# Designing a minibinder against pyruvate synthase

Pyruvate synthase target sequence: MFEIRIHSRGGQGGVTAAKLLAQAAFNDHKYATAAPFYGAERRGAPVVSFVRISDEPIKVYSQIRSPDLVVVLDSSVMDVIDVLNGIKPDGTVLINSAHAVTMDGHTTHHVDLTGIALSLGLVVAGSPILNTPVLGALAKLGIVSQESARKAIRGTFTDERNVKAAEQAYAEVTV

Starting binder sequence: ESFEVEIEESDEESDVPFIWTFEPDDDGNPQKILELRPKGLVLTIRSNSDITDVLYKLLELDDLDDKIRDAIKKVLKDLEQ

All structures and outcomes here were predicted computationally, and none has been tested in the laboratory.

## Phenylalanine 18 to tyrosine

Changing phenylalanine 18 to tyrosine gave a predicted gain in binding. On the binder's second strand, phenylalanine had touched the target's Val15 and Pro36, while tyrosine kept only Pro36. The added hydroxyl may suit a partly exposed site, but the contacts do not explain the gain. This mutant became the running best.

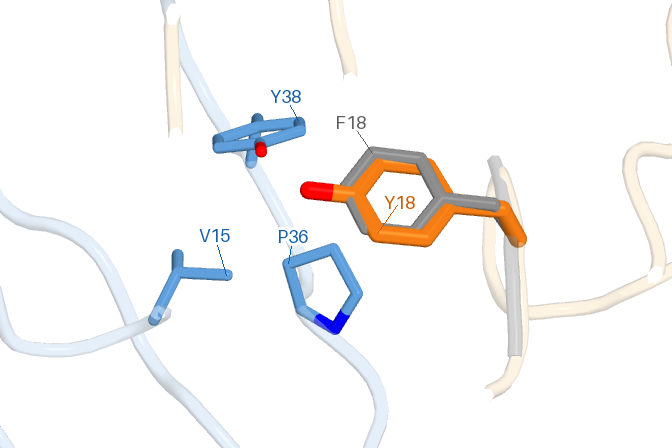
Phenylalanine 18 to tyrosine near target Val15, Pro36 and Tyr38, with the old side chain gray, the new one orange and target residues blue. Each close-up shows one of several predicted models, with close polar atoms joined by dashes; the text follows the consensus of the predictions, so the two can differ.

## Valine 16 to tyrosine, proline 17 to tyrosine, lysine 74 to leucine

This mutant was predicted to bind worse and was discarded. In the loop before the second strand, the binder's Tyr16 reached beyond valine's partners, target Ala35 and Phe50, and hydrogen-bonded to the backbone of Ser62 and Gln63. However, position 17 lost target Pro36, and although the binder's helical Leu74 still met target Tyr38, its Asp78 no longer lay against that ring. Removing proline may also have loosened the loop.

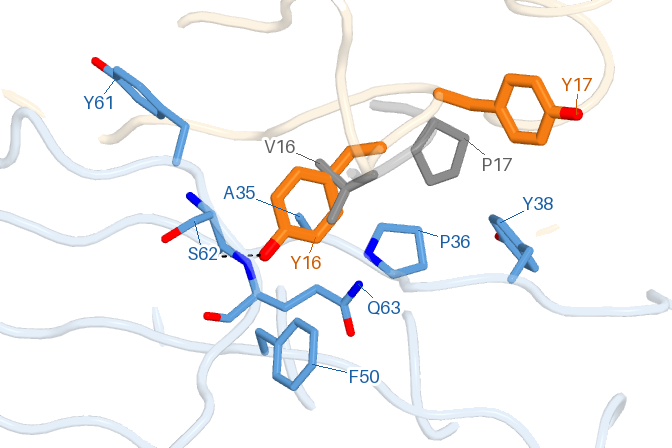
Valine 16 and proline 17 to tyrosine, with target Ala35, Pro36, Tyr38, Phe50 and Ser62.

## Aspartate 15 to glutamate, tryptophan 20 to phenylalanine, proline 24 to lysine

Together these mutations were predicted to bind more tightly, and all were carried forward. The binder's loop residue Asp15 had touched only target Ser62; the longer glutamate added a hydrogen bond to the Gln63 backbone and a salt bridge with Arg65. On the second strand, Phe20 kept tryptophan's contact with target Lys19 and its backbone hydrogen bond to Ala34, while Lys24 merely grazed target Tyr31, where proline had rested. No single mutation could be credited.

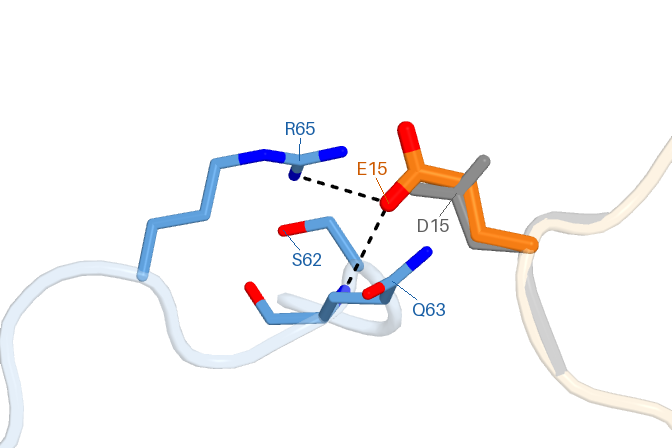
Aspartate 15 to glutamate, with target Ser62, Gln63 and Arg65.

## Tyrosine 18 to serine, threonine 21 to isoleucine, phenylalanine 22 to lysine

A large predicted loss followed, and the mutant was dropped. It could not be placed reliably on the target, so its contacts were unknown. All the mutations lay on the second strand, where Tyr18 had met target Val15, Pro36 and Tyr38, Thr21 had met Thr33, and Phe22 had covered Ala22, Gln23 and Phe26. Removing both aromatic rings probably cost much of the strand's hydrophobic contact.

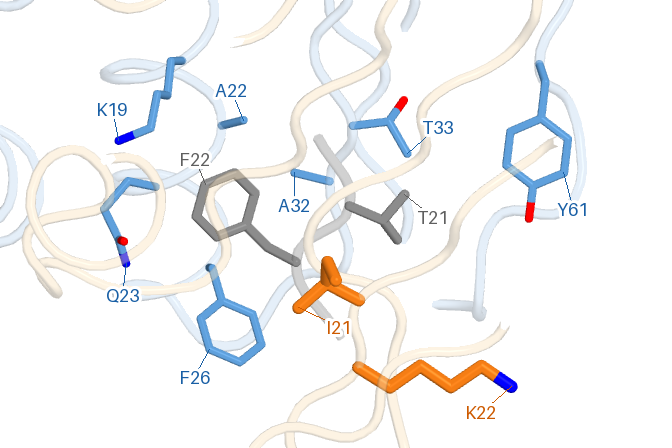
Phenylalanine 22 to lysine and threonine 21 to isoleucine, overlaid on the earlier pose, with target Ala22, Gln23, Phe26 and Thr33.

## Valine 16 to leucine, aspartate 78 to asparagine, glutamine 81 to glutamate

The prediction was weaker binding, so the running best stood. The binder's Leu16 added contacts with target Phe37, Ser62 and Gln63, but Asn78, on the second helix, lost aspartate's hydrogen bond to target Tyr38. The terminal Glu81 left target Ile129, Phe157 and Asn162 for Gly11 and Gly13. The binder's Pro17, Tyr18 and Lys74 also let go of Tyr38, suggesting that this end of the interface had loosened.

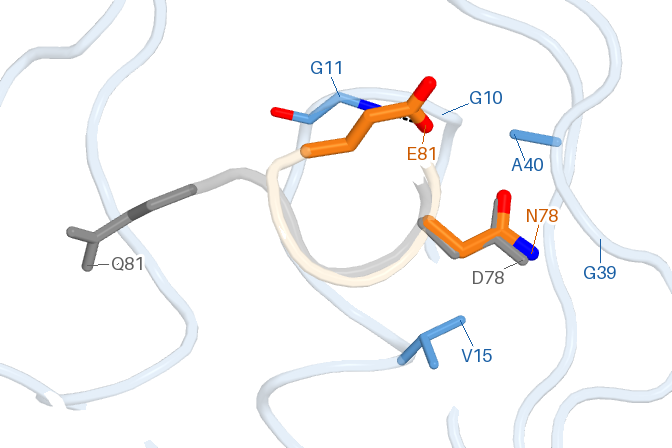
Glutamine 81 to glutamate and aspartate 78 to asparagine, with the old binder overlaid on the new pose near target Gly11, Val15 and Ala40.

## Phenylalanine 3 to tyrosine, isoleucine 19 to threonine, lysine 32 to phenylalanine

This combination was predicted to bind better and became the running best. Binder position 3 made no lasting target contact with either residue. On the second strand, the smaller Thr19 kept target Ala35 but gave up Thr33 and Tyr61. On the third, Phe32 traded lysine's hydrogen bond to target Gln23 for contact with Phe26, which the binder's Lys24 now touched too. Covering that aromatic ring plausibly helped, though the mutations were not tried separately.

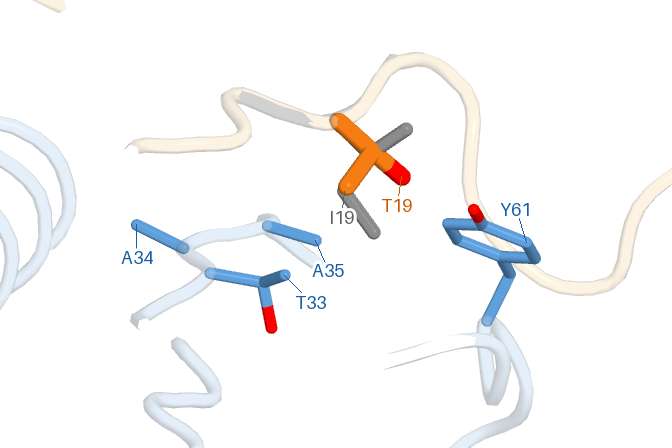
Isoleucine 19 to threonine, with target Thr33, Ala34, Ala35 and Tyr61.

## Glutamate 23 to histidine, aspartate 78 to leucine, leucine 79 to valine

Predicted binding fell sharply, and none of these was kept. The binder's His23, on the second strand, retained target Tyr31 and added Pro57 and Ile58. In the second helix, however, Leu78 could not form aspartate's hydrogen bond to target Tyr38 and also left Val15, while Val79 lost the backbone hydrogen bond to target Thr16. These losses apparently outweighed the new contacts.

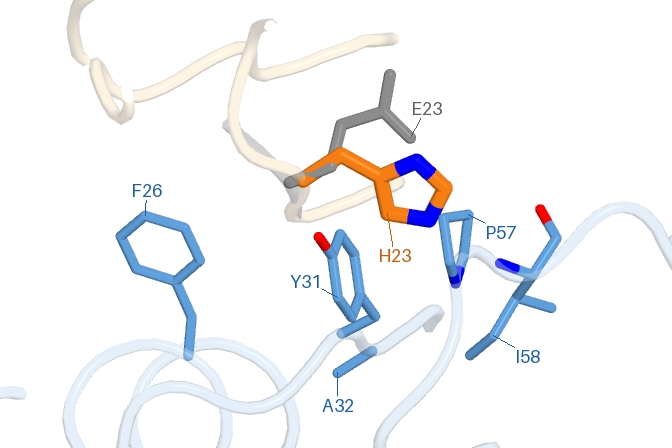
Glutamate 23 to histidine, with target Tyr31, Pro57 and Ile58.

## Proline 30 to valine, aspartate 78 to isoleucine, glutamine 81 to leucine

This mutant was predicted to bind much more weakly and was set aside. The binder's Val30, on the third strand, still touched target Phe26, but Ile78 lost the hydrogen bonds to target Thr16 and Tyr38, and Leu81 lost those to Asn131 and Asn162. The binder shifted, breaking the backbone bond between its Phe22 and target Ala32. The polar side chains may have helped hold its tail in position.

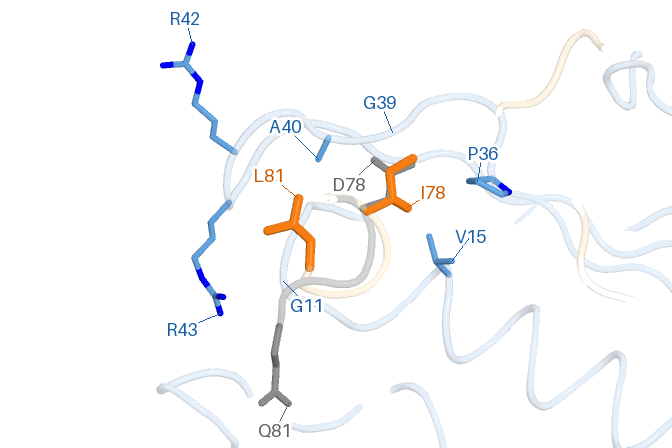
Glutamine 81 to leucine and aspartate 78 to isoleucine, with the old binder overlaid on the new pose near target Gly11, Val15, Pro36 and Ala40.

## Isoleucine 7 to proline, glutamate 23 to glycine, glutamate 80 to serine

The outcome was a large predicted loss, leaving the running best unchanged. Binder position 7 lay off the interface, and position 80 gave up only faint contacts. Gly23 lost glutamate's contact with target Tyr31, and the neighboring Phe22 lost its backbone bond to target Ala32. Proline and glycine both tend to destabilize strands, so the binder's sheet may have suffered.

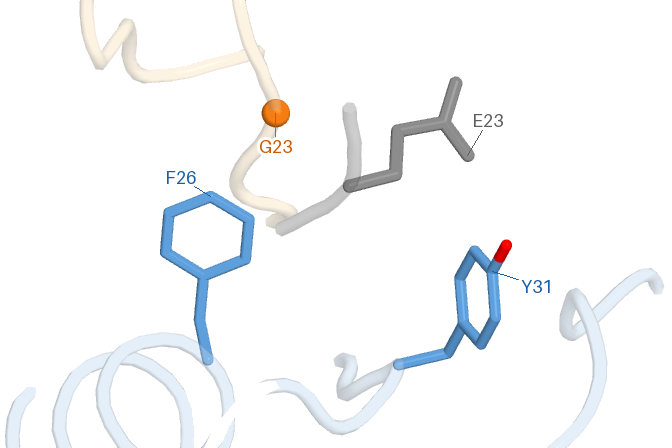
Glutamate 23 to glycine, with target Phe26 and Tyr31.

## Threonine 19 to tryptophan, glutamate 23 to methionine, aspartate 78 to lysine

These mutations brought a predicted loss and were not retained. The binder's Trp19 spread beyond target Ala35 to residues including Phe50, Arg52 and Tyr61, and Met23 still met target Tyr31. But Lys78 lost the hydrogen bonds to target Thr16 and Tyr38, and the binder's Pro17 came away from Pro36 and Tyr38. Either the bulky ring or the charge reversal could have been responsible.

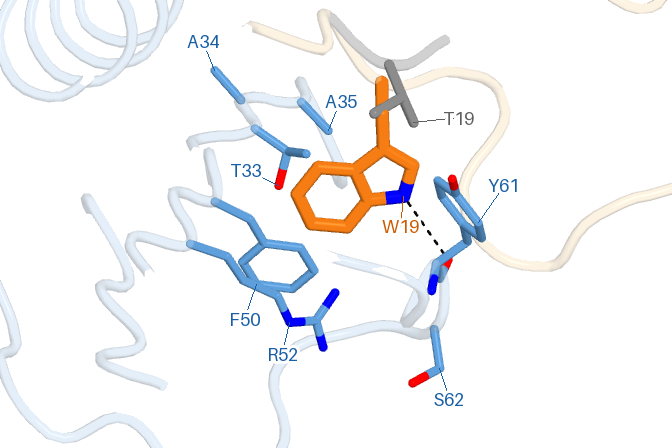
Threonine 19 to tryptophan, with target Thr33, Ala35, Phe50, Arg52 and Tyr61.

## Glutamate 1 to glutamine, valine 16 to phenylalanine, lysine 24 to valine

Predicted binding was essentially unchanged, so the running best stayed. Binder position 1 remained off the interface, Phe16 added target Phe37, Tyr61, Ser62 and Gln63, and Val24 touched Tyr31 as well as Phe26. There was apparently room for a ring at position 16, but more contact brought no net benefit.

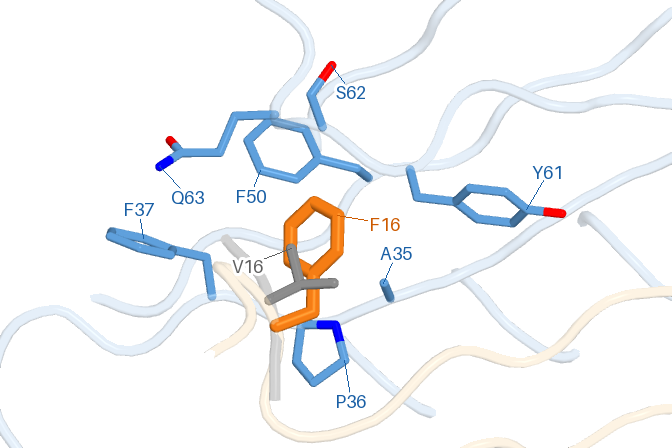
Valine 16 to phenylalanine, with target Ala35, Phe37, Phe50 and Tyr61.

## Glutamate 15 to arginine

This charge reversal was predicted to bind about as well and was not adopted. The binder's Arg15 gave up the salt bridge with target Arg65, instead touching Phe37 and hydrogen-bonding to the Tyr38 backbone. The salt bridge therefore seemed replaceable, perhaps because the loop could find other partners.

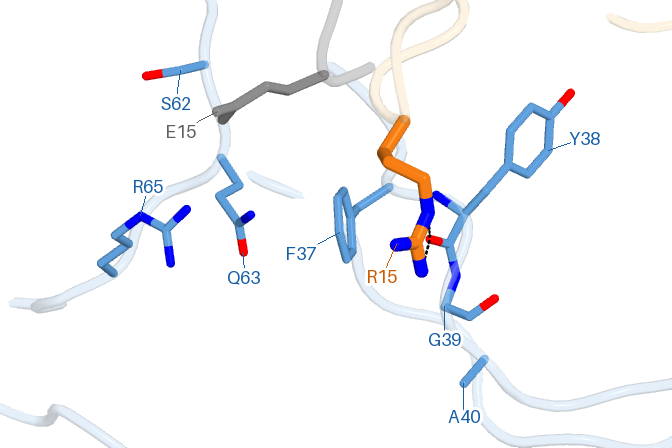
Glutamate 15 to arginine, with target Phe37, Tyr38, Gln63 and Arg65.

## Glutamate 15 to lysine, threonine 21 to lysine, phenylalanine 22 to glutamate

The mutant was predicted to bind far worse and was discarded. The binder took a different pose in which none of these positions held on to the target, giving up Arg65, Thr33 and the patch around Phe26. Since arginine had been tolerated at position 15, the charges on the second strand were the likelier cause.

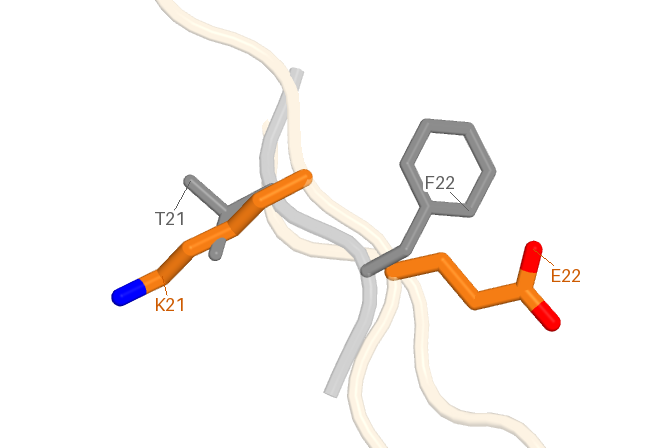
Phenylalanine 22 to glutamate and threonine 21 to lysine, with the old binder overlaid on the new pose.

## Phenylalanine 22 to lysine

On its own, this mutation caused a large predicted loss and was rejected. The binder's Phe22 had nestled against target Ala22, Gln23, Phe26 and Ala32; with lysine, no dependable placement emerged. A flexible, charged side chain probably could not replace a ring on this largely nonpolar patch, which would also fit both earlier mutants that put a charge here.

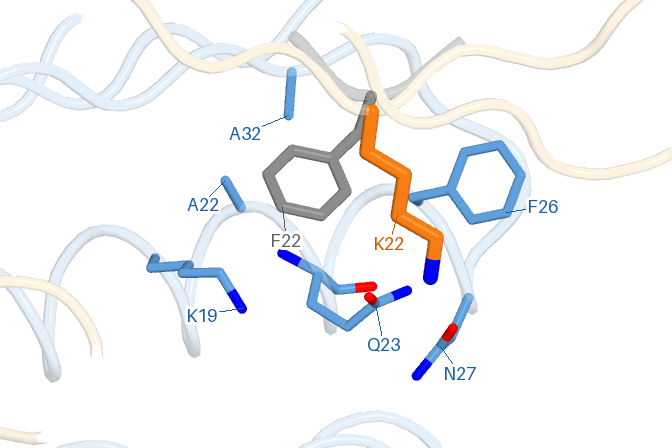
Phenylalanine 22 to lysine, overlaid on the earlier pose, with target Ala22, Gln23, Phe26 and Ala32.

## Phenylalanine 32 to tyrosine

Predicted binding hardly moved, and phenylalanine was kept. Either ring on the binder's third strand lay against target Phe26, so the hydroxyl seemed to make little difference.

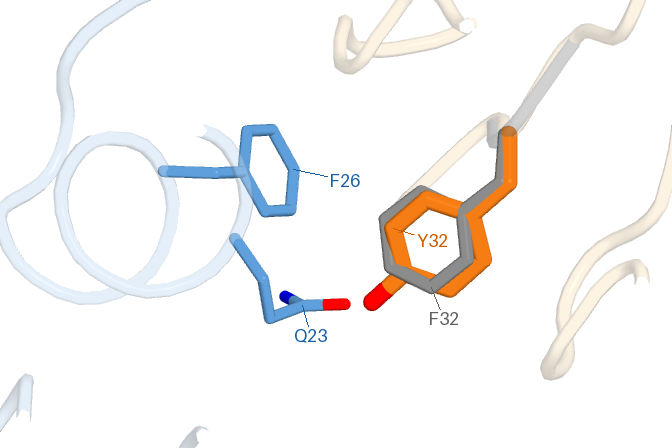
Phenylalanine 32 to tyrosine, with target Gln23 and Phe26.

## The overall best design

The best design carried Tyr3, Glu15, Tyr18, Thr19, Phe20, Lys24 and Phe32. It was predicted to bind far better than the starting binder, with a confidently modelled interface.

Final binder sequence: ESYEVEIEESDEESEVPYTFTFEKDDDGNPQFILELRPKGLVLTIRSNSDITDVLYKLLELDDLDDKIRDAIKKVLKDLEQ

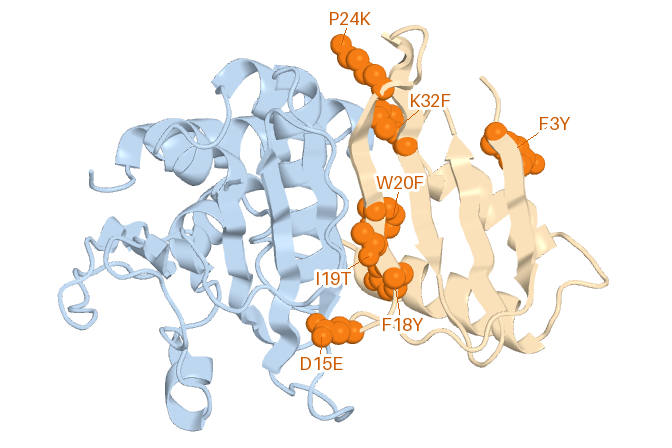
The final complex, with the target pale blue, the binder pale orange and side chains that differ from the start as orange spheres.

## What this target wants from a binder

The predictions favor a binder strand that pairs with the target's, through backbone hydrogen bonds from positions 20 and 22 to target Ala34 and Ala32. The binder's Phe22 has the clearest support as an anchor. Tyrosine is preferred to phenylalanine at 18, beside target Pro36, and either ring suits 32, against target Phe26.

They also favor keeping the binder's Pro17 and Asp78 against target Tyr38, and Gln81 near target Asn131 and Asn162. Every mutant that replaced Asp78 was predicted to bind worse, although each carried other mutations.

Binder position 15 accepts glutamate or arginine, while larger side chains at 16 and 19 added contacts without a predicted gain. The predictions argue against charge at 22 and, less firmly, against glycine or proline newly placed in the strands and hydrophobic replacements at 78 and 81.